# Reading a minibinder's interface with the Miro domain

The surface this binder covers is a patchwork of helices, loops and a short piece of strand, where valines and aromatic rings lie among charged side chains. It belongs to the Miro domain of mitochondrial Rho GTPase 1 from Cryptococcus neoformans var. neoformans serotype D. The 63-residue minibinder meets it with an N-terminal loop, helix 1 and helix 3.

Target sequence: RDLVRIVLVGDDGVGKSSIITSLIKEAFVTNVPHVVPEVTIPPEITPENFTTSIVDTSSNPRSRPHLLSSISRAHVICLVYSIADPSSFDRVAEYWLPLFRREGINVPVILVGNKIDLRGGRVTNQGLEDESAPIMREFKEVETVVECSALLPLNVSEVFYFAQKAVLH

Starting binder: MSRVFSEEDRKMYFKFNDLKQDAEGKSPEERLEALKKFMEKHKGKNSELLEFLVEKFLKRFLQ

Predicted complex (target, then binder):
Amino acid sequence: RDLVRIVLVGDDGVGKSSIITSLIKEAFVTNVPHVVPEVTIPPEITPENFTTSIVDTSSNPRSRPHLLSSISRAHVICLVYSIADPSSFDRVAEYWLPLFRREGINVPVILVGNKIDLRGGRVTNQGLEDESAPIMREFKEVETVVECSALLPLNVSEVFYFAQKAVLH
Amino acid sequence: MSRVFSEEDRKMYFKFNDLKQDAEGKSPEERLEALKKFMEKHKGKNSELLEFLVEKFLKRFLQ
């Protein structure tokens, strides 16, 4: 039985933990660790029938060893930014994707724009395509982009669907 | 590194977001009709992705 390790990264405050919490409520996951952010989804409720581990991280410098360890063990990375915080989007190409390359990380990346509730839950296809195209052109490891809201919730399952499917190749 | 989802797949997903946004102001009958029209228009494309999106739409907008 294969394990899929999905690691969420991004600046603190973009909503990484809220995305995981929103997914847990939908998936009826009963084992929520108090100390460790890792969540395990049983294989029976995944499309490919394999165990899925979801790992949260922090961008706090004090947590850097855990961040680096987590991404080195990832099968896919969900790189999260907030649509309400343009600087978090700038850091995708300026900090996060270069970091993965420097650390020798060769796994797929799902780019996740969270907090669309602050924009009325609206996704603008042209805007999303225009913003993502230069990044996807430069960083082939970026598989696709998704906008979501952990609050509404909206498109949360899609984030993890794309992440799981990216692992298959 | 090759991508699992083609540009066509991403464009279909992006257009599905329009369907979801438009659904907020529609009756259940209008939502279902819009969904059926979307499915017919994208027939023969990535059926696994489309089925997933349809399942999530039904769960959210047609219950």
């Amino acid at each position: 039985r294969d394990l899929v390790r999905i690691v969420l990264v991004g600046d603190d405050g973009v909503g990484k933990s809220s995305i995981i919490t929103s997914l847990i409520k939908e998936a009826f996951v009963t084992n929520v660790p108090h100390v460790v952010p890792e969540v395990t989804i049983p294989p029976e409720i995944t499309p490919e029938n394999f165990t899925t581990s979801i790992v949260d991280t922090s961008s706090n410098p004090r947590s850097r060893p855990h961040l680096l360890s987590s991404i080195s063990r990832a099968h896919v990375i969900c790189l999260v930014y907030s649509i309400a915080d343009p600087s978090s989007f700038d850091r995708v190409a300026e900090y996060w994707l270069p970091l993965f390359r420097r650390e020798g990380i060769n796994v797929p990346v799902i780019l996740v724009g969270n907090k669309i509730d602050l924009r009325g839950g609206r996704v603008t296809n042209q805007g999303l395509e225009d913003e993502s195209a230069p990044i996807m052109r430069e960083f082939k490891e970026v598989e696709t982009v998704v906008e979501c809201s952990a609050l509404l919730p909206l498109n949360v399952s899609e984030v993890f669907y794309f992440a799981q499917k990216a692992v298959l190749h | 590194m090759s991508r699992v989802f083609s540009e066509e797949d991403r464009k279909m997903y992006f257009k599905f977001n329009d369907l979801k946004q438009d659904a907020e102001g529609k009756s259940p009958e209008e939502r279902l009709e819009a969904l059926k029209k979307f499915m017919e228009k994208h027939k023969g494309k990535n059926s696994e992705l489309l089925e997933f999106l349809v399942e999530k739409f039904l769960k959210r907008f047609l219950q």

Each step compares a variant with the parent, the best design so far, and its mutations carry forward only if it ranks higher. Structures and effects on binding alike come from computer prediction, with nothing measured. Mutations are always in the binder, and residues numbered above 100 are always the target's.

## Helix 1 and the loop leading into it

What does Phe14Asn do in helix 1?

Prediction: Binding is expected to stay about the same, so the parent stands. Phe14 lies against the target's Asn125, Leu128, Glu129 and Val145. Asparagine reaches only Asn125 but preserves the backbone hydrogen bond to it. New contacts elsewhere, including a salt bridge from binder Arg10 to Glu129, may offset the missing ring.

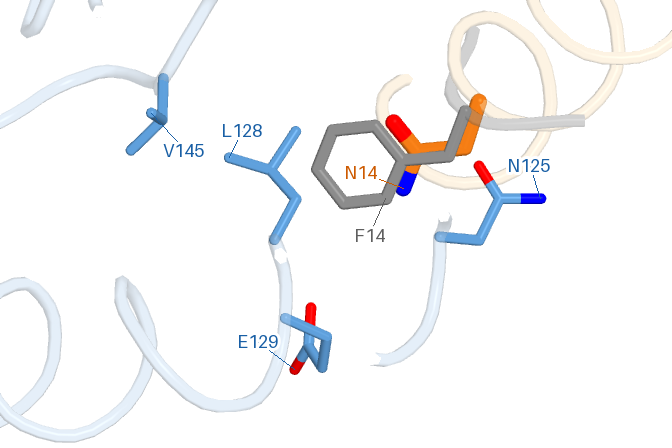
Phe14Asn beside Asn125, Leu128, Glu129 and Val145, with the old side chain gray, the new one orange and target residues blue. Here and below, any dashes link polar atoms that lie close in one sampled model; the text follows the consensus of the predictions, so the two can differ.

How does Val4Tyr fare in the N-terminal loop?

Prediction: It is predicted to boost binding slightly, and the variant becomes the parent. Both residues make a backbone hydrogen bond to the target's Glu143 and touch His169, but tyrosine rests against Lys165 where valine meets Ala166. Its long, polar-tipped side chain may suit the neighboring lysine.

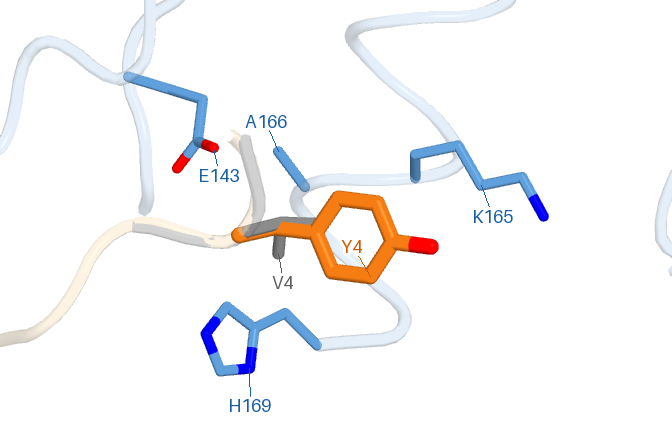
Val4Tyr with target residues Glu143, Lys165, Ala166 and His169.

What happens when Tyr13Phe removes a hydroxyl from helix 1?

Prediction: Modelled binding holds level, and Tyr13 stays. Either ring sits against the target's Val146 and Phe162, with phenylalanine also reaching Glu158. The ring appears to do the work on this largely hydrophobic patch.

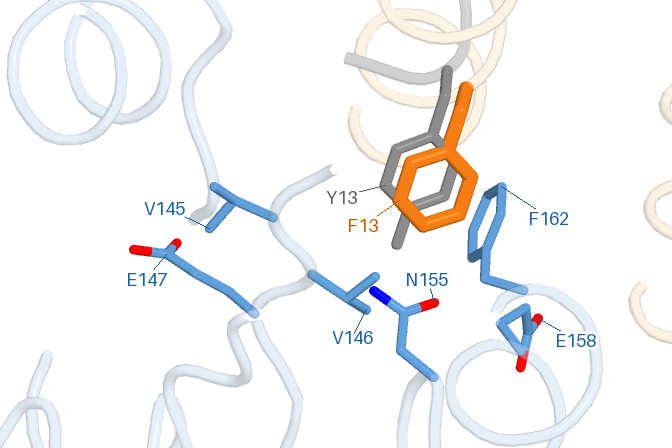
Tyr13Phe among target residues including Val146, Glu158 and Phe162.

Does shortening a side chain with Gln21Asn matter?

Prediction: Binding is predicted to change little, and the mutation is set aside. Like glutamine, asparagine contacts the target's Arg122 and Val123 and hydrogen-bonds to the Val123 backbone. It adds a backbone hydrogen bond to Arg122, while binder Tyr13 loses touch with Val146. Either amide seems to fit this target loop.

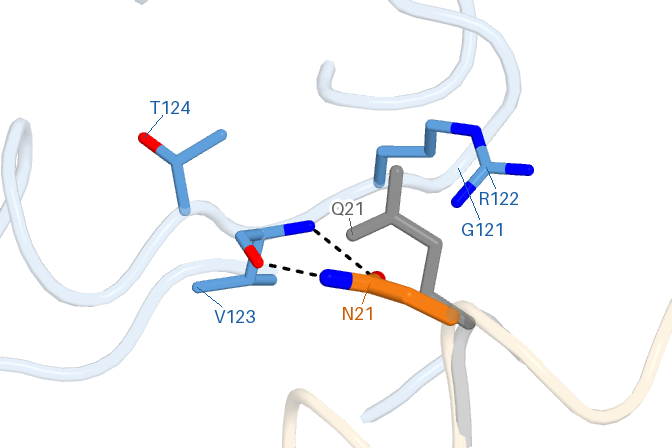
Gln21Asn beside the target's Gly121, Arg122, Val123 and Thr124.

What follows from Arg10Val, earlier in helix 1?

Prediction: This step is predicted to diminish binding, so Arg10 remains. Arginine spans the target's Met136 and Thr144, whereas valine reaches only Met136, and binder Phe14 loses some packing too. Arginine's long carbon stem can serve as a packing surface, and valine is probably too short to replace it.

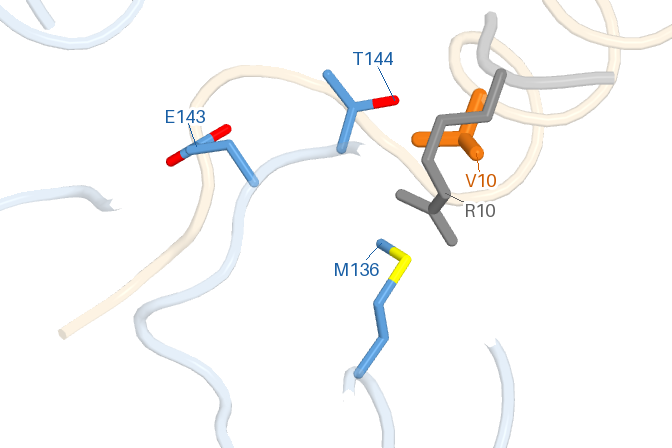
Arg10Val with target residues Met136, Glu143 and Thr144.

What about Ser2Gln, near the start of the chain?

Prediction: Computed binding is much the same, and the parent is retained. Serine only grazes the target's His169, and glutamine finds no lasting partner, which suggests that this position contributes little.

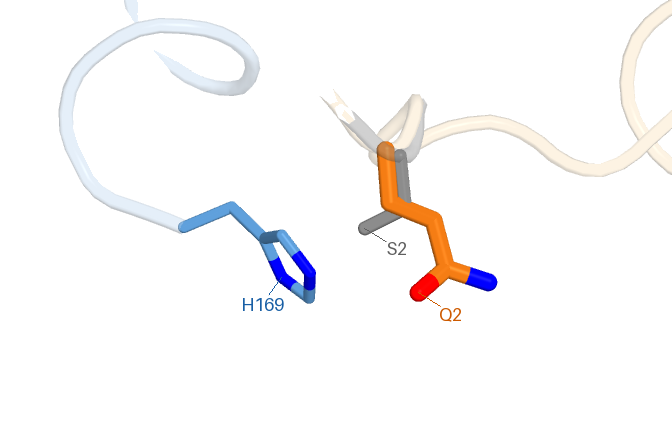
Ser2Gln near the target's His169.

How does the interface respond to a negative charge from Gln21Glu?

Prediction: Binding is expected to be roughly unchanged, leaving Gln21 in place. The glutamine's contacts with the target's Arg122 and Val123 give way to a salt bridge with Arg119 and a hydrogen bond to Asn125. One set of polar partners apparently substitutes for another.

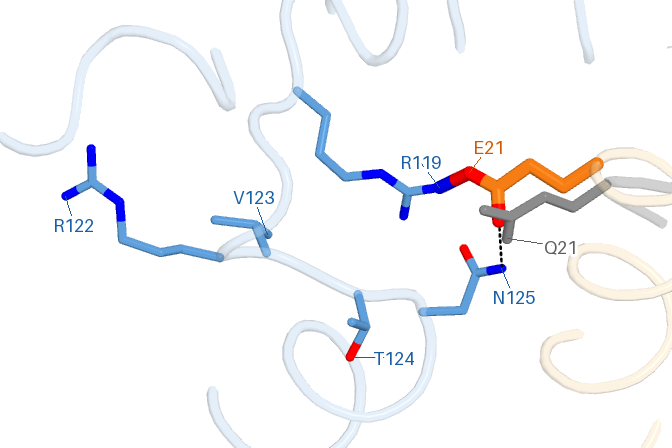
Gln21Glu among target residues including Arg119, Arg122, Val123 and Asn125.

What does Tyr4Phe do to the loop?

Prediction: Removing this hydroxyl is predicted to diminish binding, and tyrosine stays. Phenylalanine keeps the backbone hydrogen bond to the target's Glu143 and the contacts with Lys165 and His169, so the local contacts do not explain the drop. A ring alone seems insufficient here.

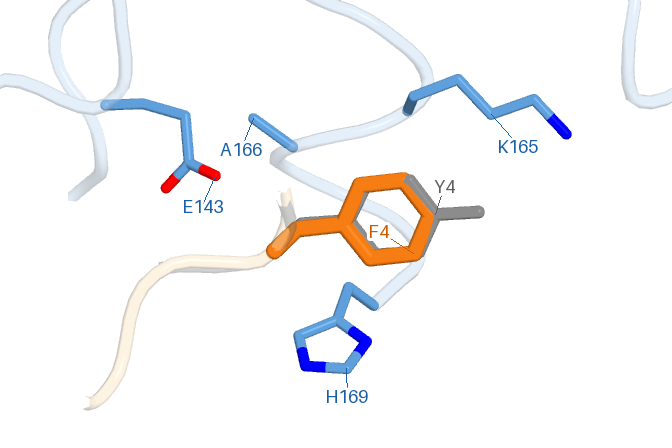
Tyr4Phe with target residues Glu143, Lys165, Ala166 and His169.

## Charged side chains on helix 1 and the loop

What is the effect of Lys20Val?

Prediction: The mutation is predicted to diminish binding and is dropped. Lysine hydrogen-bonds to the target's Asn155 and forms a salt bridge with Glu158, while valine makes no consistent contact. A short hydrocarbon likely lacks both the reach and the polarity these partners call for.

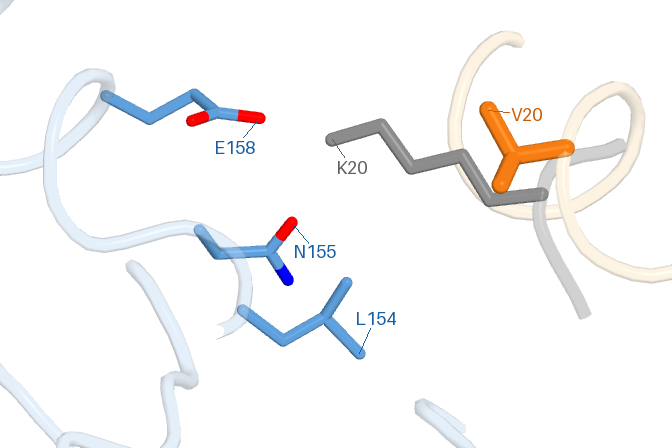
Lys20Val beside the target's Leu154, Asn155 and Glu158.

How does Lys11Met, on the same helix, compare with the parent?

Prediction: The two are about equal in predicted binding, so Lys11 is kept. Lysine only brushes the target's Glu129, and methionine settles against it. Meanwhile binder Phe14 loses packing with Asn125 and Val145, which may cancel any benefit.

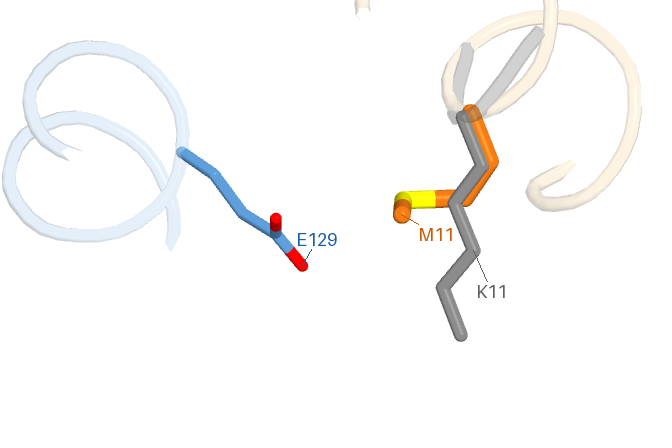
Lys11Met next to the target's Glu129.

What happens when Arg3Asp reverses a charge in the loop?

Prediction: It is predicted to diminish binding sharply, and Arg3 stays. Arginine hydrogen-bonds to the backbone of the target's Met136 and Val142 and lies against Met136, Lys140 and Glu143. Aspartate holds on to none of them, and binder Tyr4 and Phe5 also lose their backbone hydrogen bonds to Glu143. Arginine can donate hydrogen bonds to backbone carbonyls, which a charged aspartate cannot, so Arg3 probably anchors this stretch of loop.

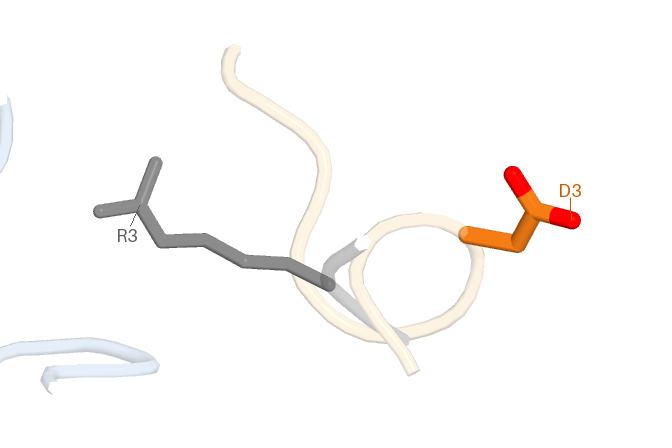
Arg3Asp, with the parent overlaid on the variant's pose.

## The contact face of helix 1

What does Tyr13Phe + Asp18Ser + Lys20Gln + Gln21Asn do as a set?

Prediction: Together they are predicted to boost binding, and all four enter the parent. Phe13 keeps the target's Val146 and Phe162 and adds Glu158. Ser18 hydrogen-bonds to Asn125, which the parent's aspartate only skims. Gln20 gives up the salt bridge to Glu158 but, unlike valine, retains the hydrogen bond to Asn155. Asn21 trades packing against Val123 for a backbone hydrogen bond to Arg122.

Elsewhere, binder Asn17 gains a hydrogen bond to Asn125, and binder Arg60 pairs with Glu158. This rearranged polar network may explain the gain, but no single mutation can claim it. Tyr13Phe and Gln21Asn are each neutral alone, and the other two are not tested separately.

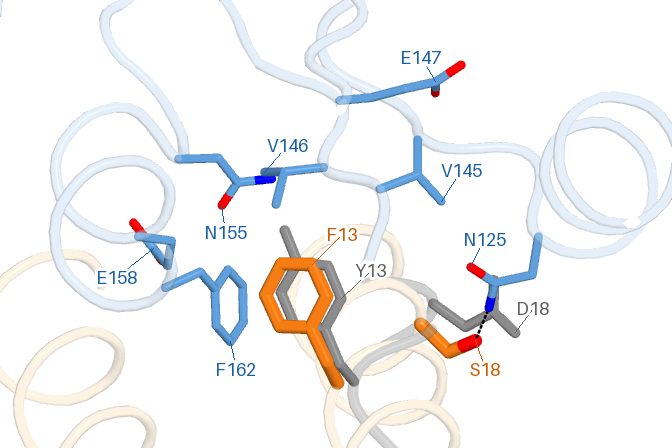
Tyr13Phe + Asp18Ser among target residues including Asn125, Val146, Glu158 and Phe162.

How does Phe14Thr fare in this parent?

Prediction: Binding is expected to hold steady, and Phe14 remains. Threonine keeps the contact and backbone hydrogen bond with the target's Asn125 while giving up Leu128, Glu129 and Val145. As with asparagine here, the result suggests that the ring matters less than its broad footprint implies.

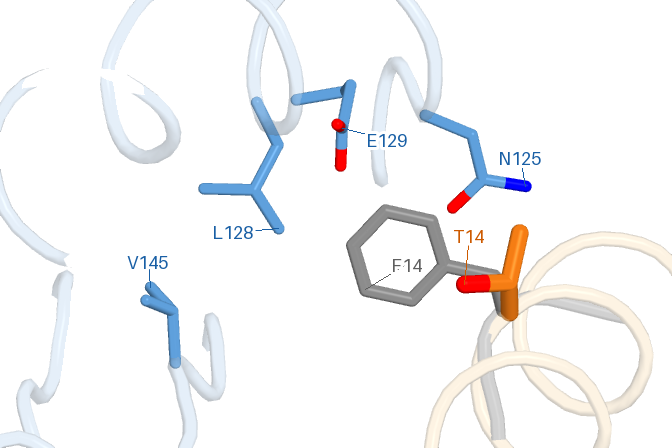
Phe14Thr with target residues Asn125, Leu128, Glu129 and Val145.

## Helix 3 and the wider interface

What comes of Phe5Glu + Gln20His + Lys56Leu + Arg60Phe?

Prediction: The combination is predicted to diminish binding greatly and is not kept. In the parent, Phe5 lies against the target's Phe162 and Lys165, Gln20 bonds to Asn155, Lys56 and Arg60 bond to Ser157, and Arg60 also pairs with Glu158. The variant cannot be placed reliably, so its contacts are unknown. Putting a charge against Phe162 and removing a salt bridge are plausible costs, but their effects cannot be separated.

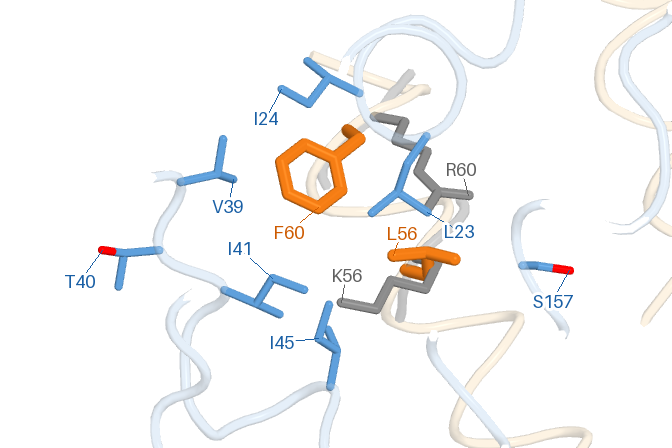
Arg60Phe + Lys56Leu, with the parent overlaid on the variant's pose, near target residues including Leu23, Val39, Ile41 and Ser157.

Where does Tyr4Glu + Asn21Gln + Leu49Trp + Lys56Leu leave the design?

Prediction: These mutations are predicted to diminish binding steeply, and the parent stands. They replace Tyr4 against the target's Lys165 and His169, Asn21 at Arg122, Leu49 against Tyr161 and Phe162, and Lys56 at Ser157. No dependable arrangement of the complex emerges. Losing the tyrosine or crowding the leucine's site with tryptophan could be responsible, though neither mutation is isolated.

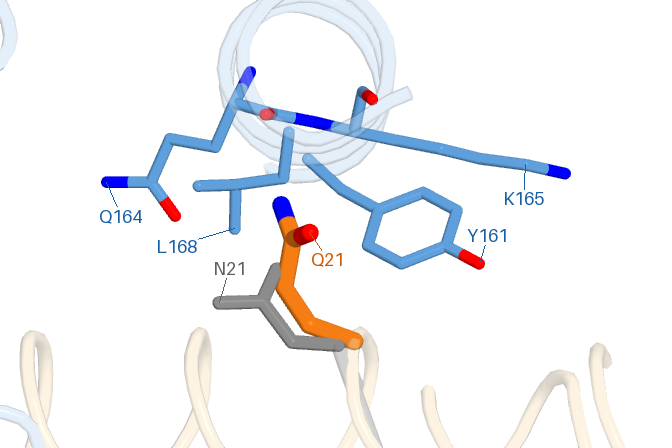
Asn21Gln, with the parent overlaid on the variant's pose, near the target's Tyr161, Gln164, Lys165 and Leu168.

What does an added hydroxyl do in Phe61Tyr?

Prediction: Modelled binding hardly moves, so Phe61 stays. Phenylalanine has no regular partner on the target, and tyrosine only just reaches Leu154. This helix 3 position seems peripheral.

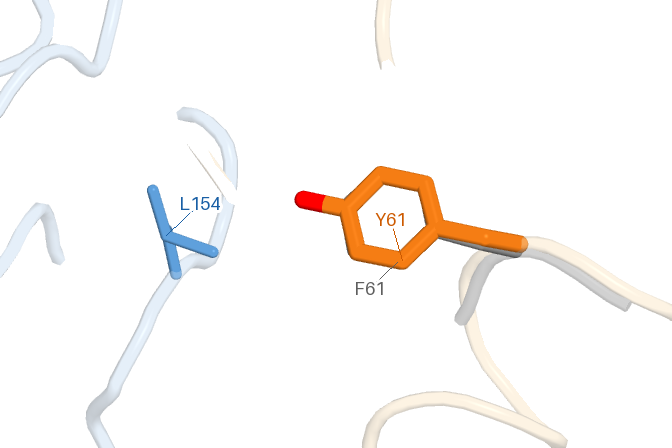
Phe61Tyr near the target's Leu154.

How does Arg3Trp + Tyr4Lys + Phe14Leu + Asn17Thr perform?

Prediction: The set is predicted to diminish binding severely and goes no further. The parent's Arg3 and Tyr4 hold the loop near the target's Glu143, while Phe14 and Asn17 both hydrogen-bond to Asn125. The variant's position is too uncertain to assign contacts. The single mutations make positions 3 and 4 likelier causes than position 14, but these particular replacements are untested alone.

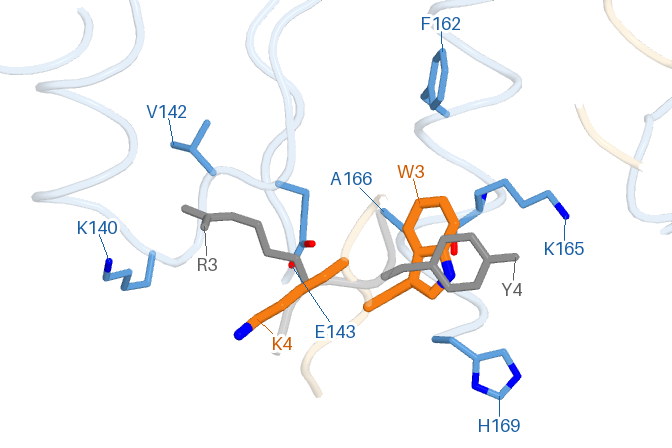
Arg3Trp + Tyr4Lys among target residues including Lys140, Val142, Glu143, Lys165 and His169.

What happens when Lys56Gln removes a charge from helix 3?

Prediction: This is predicted to boost binding slightly, and Gln56 joins the parent. Lysine's hydrogen bond to the target's Ser157 gives way to glancing contacts with Ser157 and Glu158, while binder Phe52 comes to rest against Ser157. Glutamine's own contacts do not explain the gain, which may come indirectly from the neighboring ring.

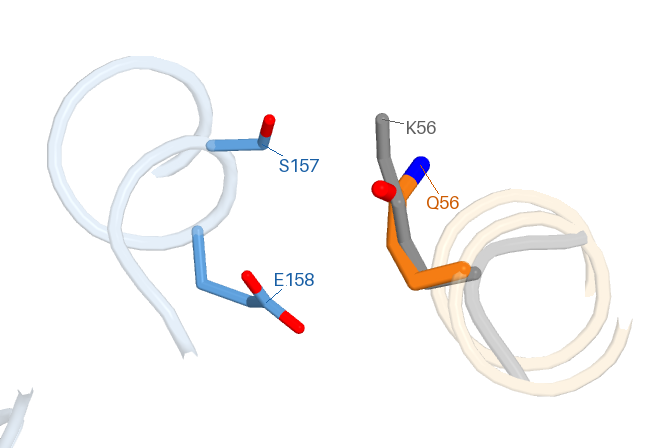
Lys56Gln beside the target's Ser157 and Glu158.

## The N-terminal loop

How does Tyr4Phe behave with the current helices?

Prediction: Once again it is predicted to diminish binding, so Tyr4 is retained. Phenylalanine keeps the backbone hydrogen bond to the target's Glu143 and the contact with His169, but leans on Glu143 and Ala166 instead of Lys165. Binder Glu48 also loses its packing against Lys165. A drop in two different parents suggests that the hydroxyl matters, although the contacts offer no shared mechanism.

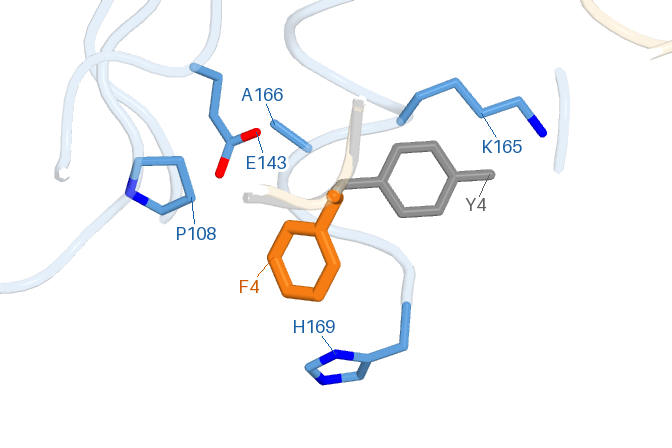
Tyr4Phe with target residues Pro108, Glu143, Lys165, Ala166 and His169.

## The whole interface

The best design carries Val4Tyr + Tyr13Phe + Asp18Ser + Lys20Gln + Gln21Asn + Lys56Gln. Together these are predicted to boost binding greatly over the start, and the interface is modelled with confidence.

Final binder: MSRYFSEEDRKMFFKFNSLQNDAEGKSPEERLEALKKFMEKHKGKNSELLEFLVEQFLKRFLQ

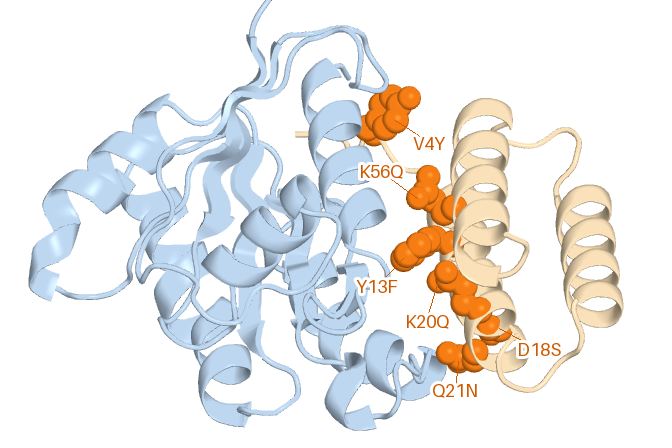
The final complex, with the target pale blue, the binder pale orange and side chains that differ from the start as orange spheres.

In the binder's loop, the predictions favor arginine at position 3, bonding to the target backbone at Met136 and Val142, and tyrosine at position 4, beside Lys165 and His169. Both Tyr4 and Phe5 make backbone hydrogen bonds to Glu143.

Along helix 1, they favor a long side chain such as arginine at position 10 and accept either phenylalanine or tyrosine at 13. The best design presents neutral hydrogen-bonding groups at 17, 18, 20 and 21 to the target's Arg122, Asn125 and Asn155. Position 14 tolerates small polar residues, and positions 2, 11 and 61 are indifferent to the mutations tried.

On helix 3, glutamine is slightly preferred to lysine at 56. Binder Leu49 and Phe52 cover the target's Tyr161 region, flanked by salt bridges from binder Glu48 to Lys165 and from binder Arg60 to Glu158, though none of these four is tested alone.

The predictions argue against aspartate at 3, phenylalanine at 4 and valine at 10 or 20. They also favor caution when changing the loop and helices together, since every such combination here loses a reliable fit to the target.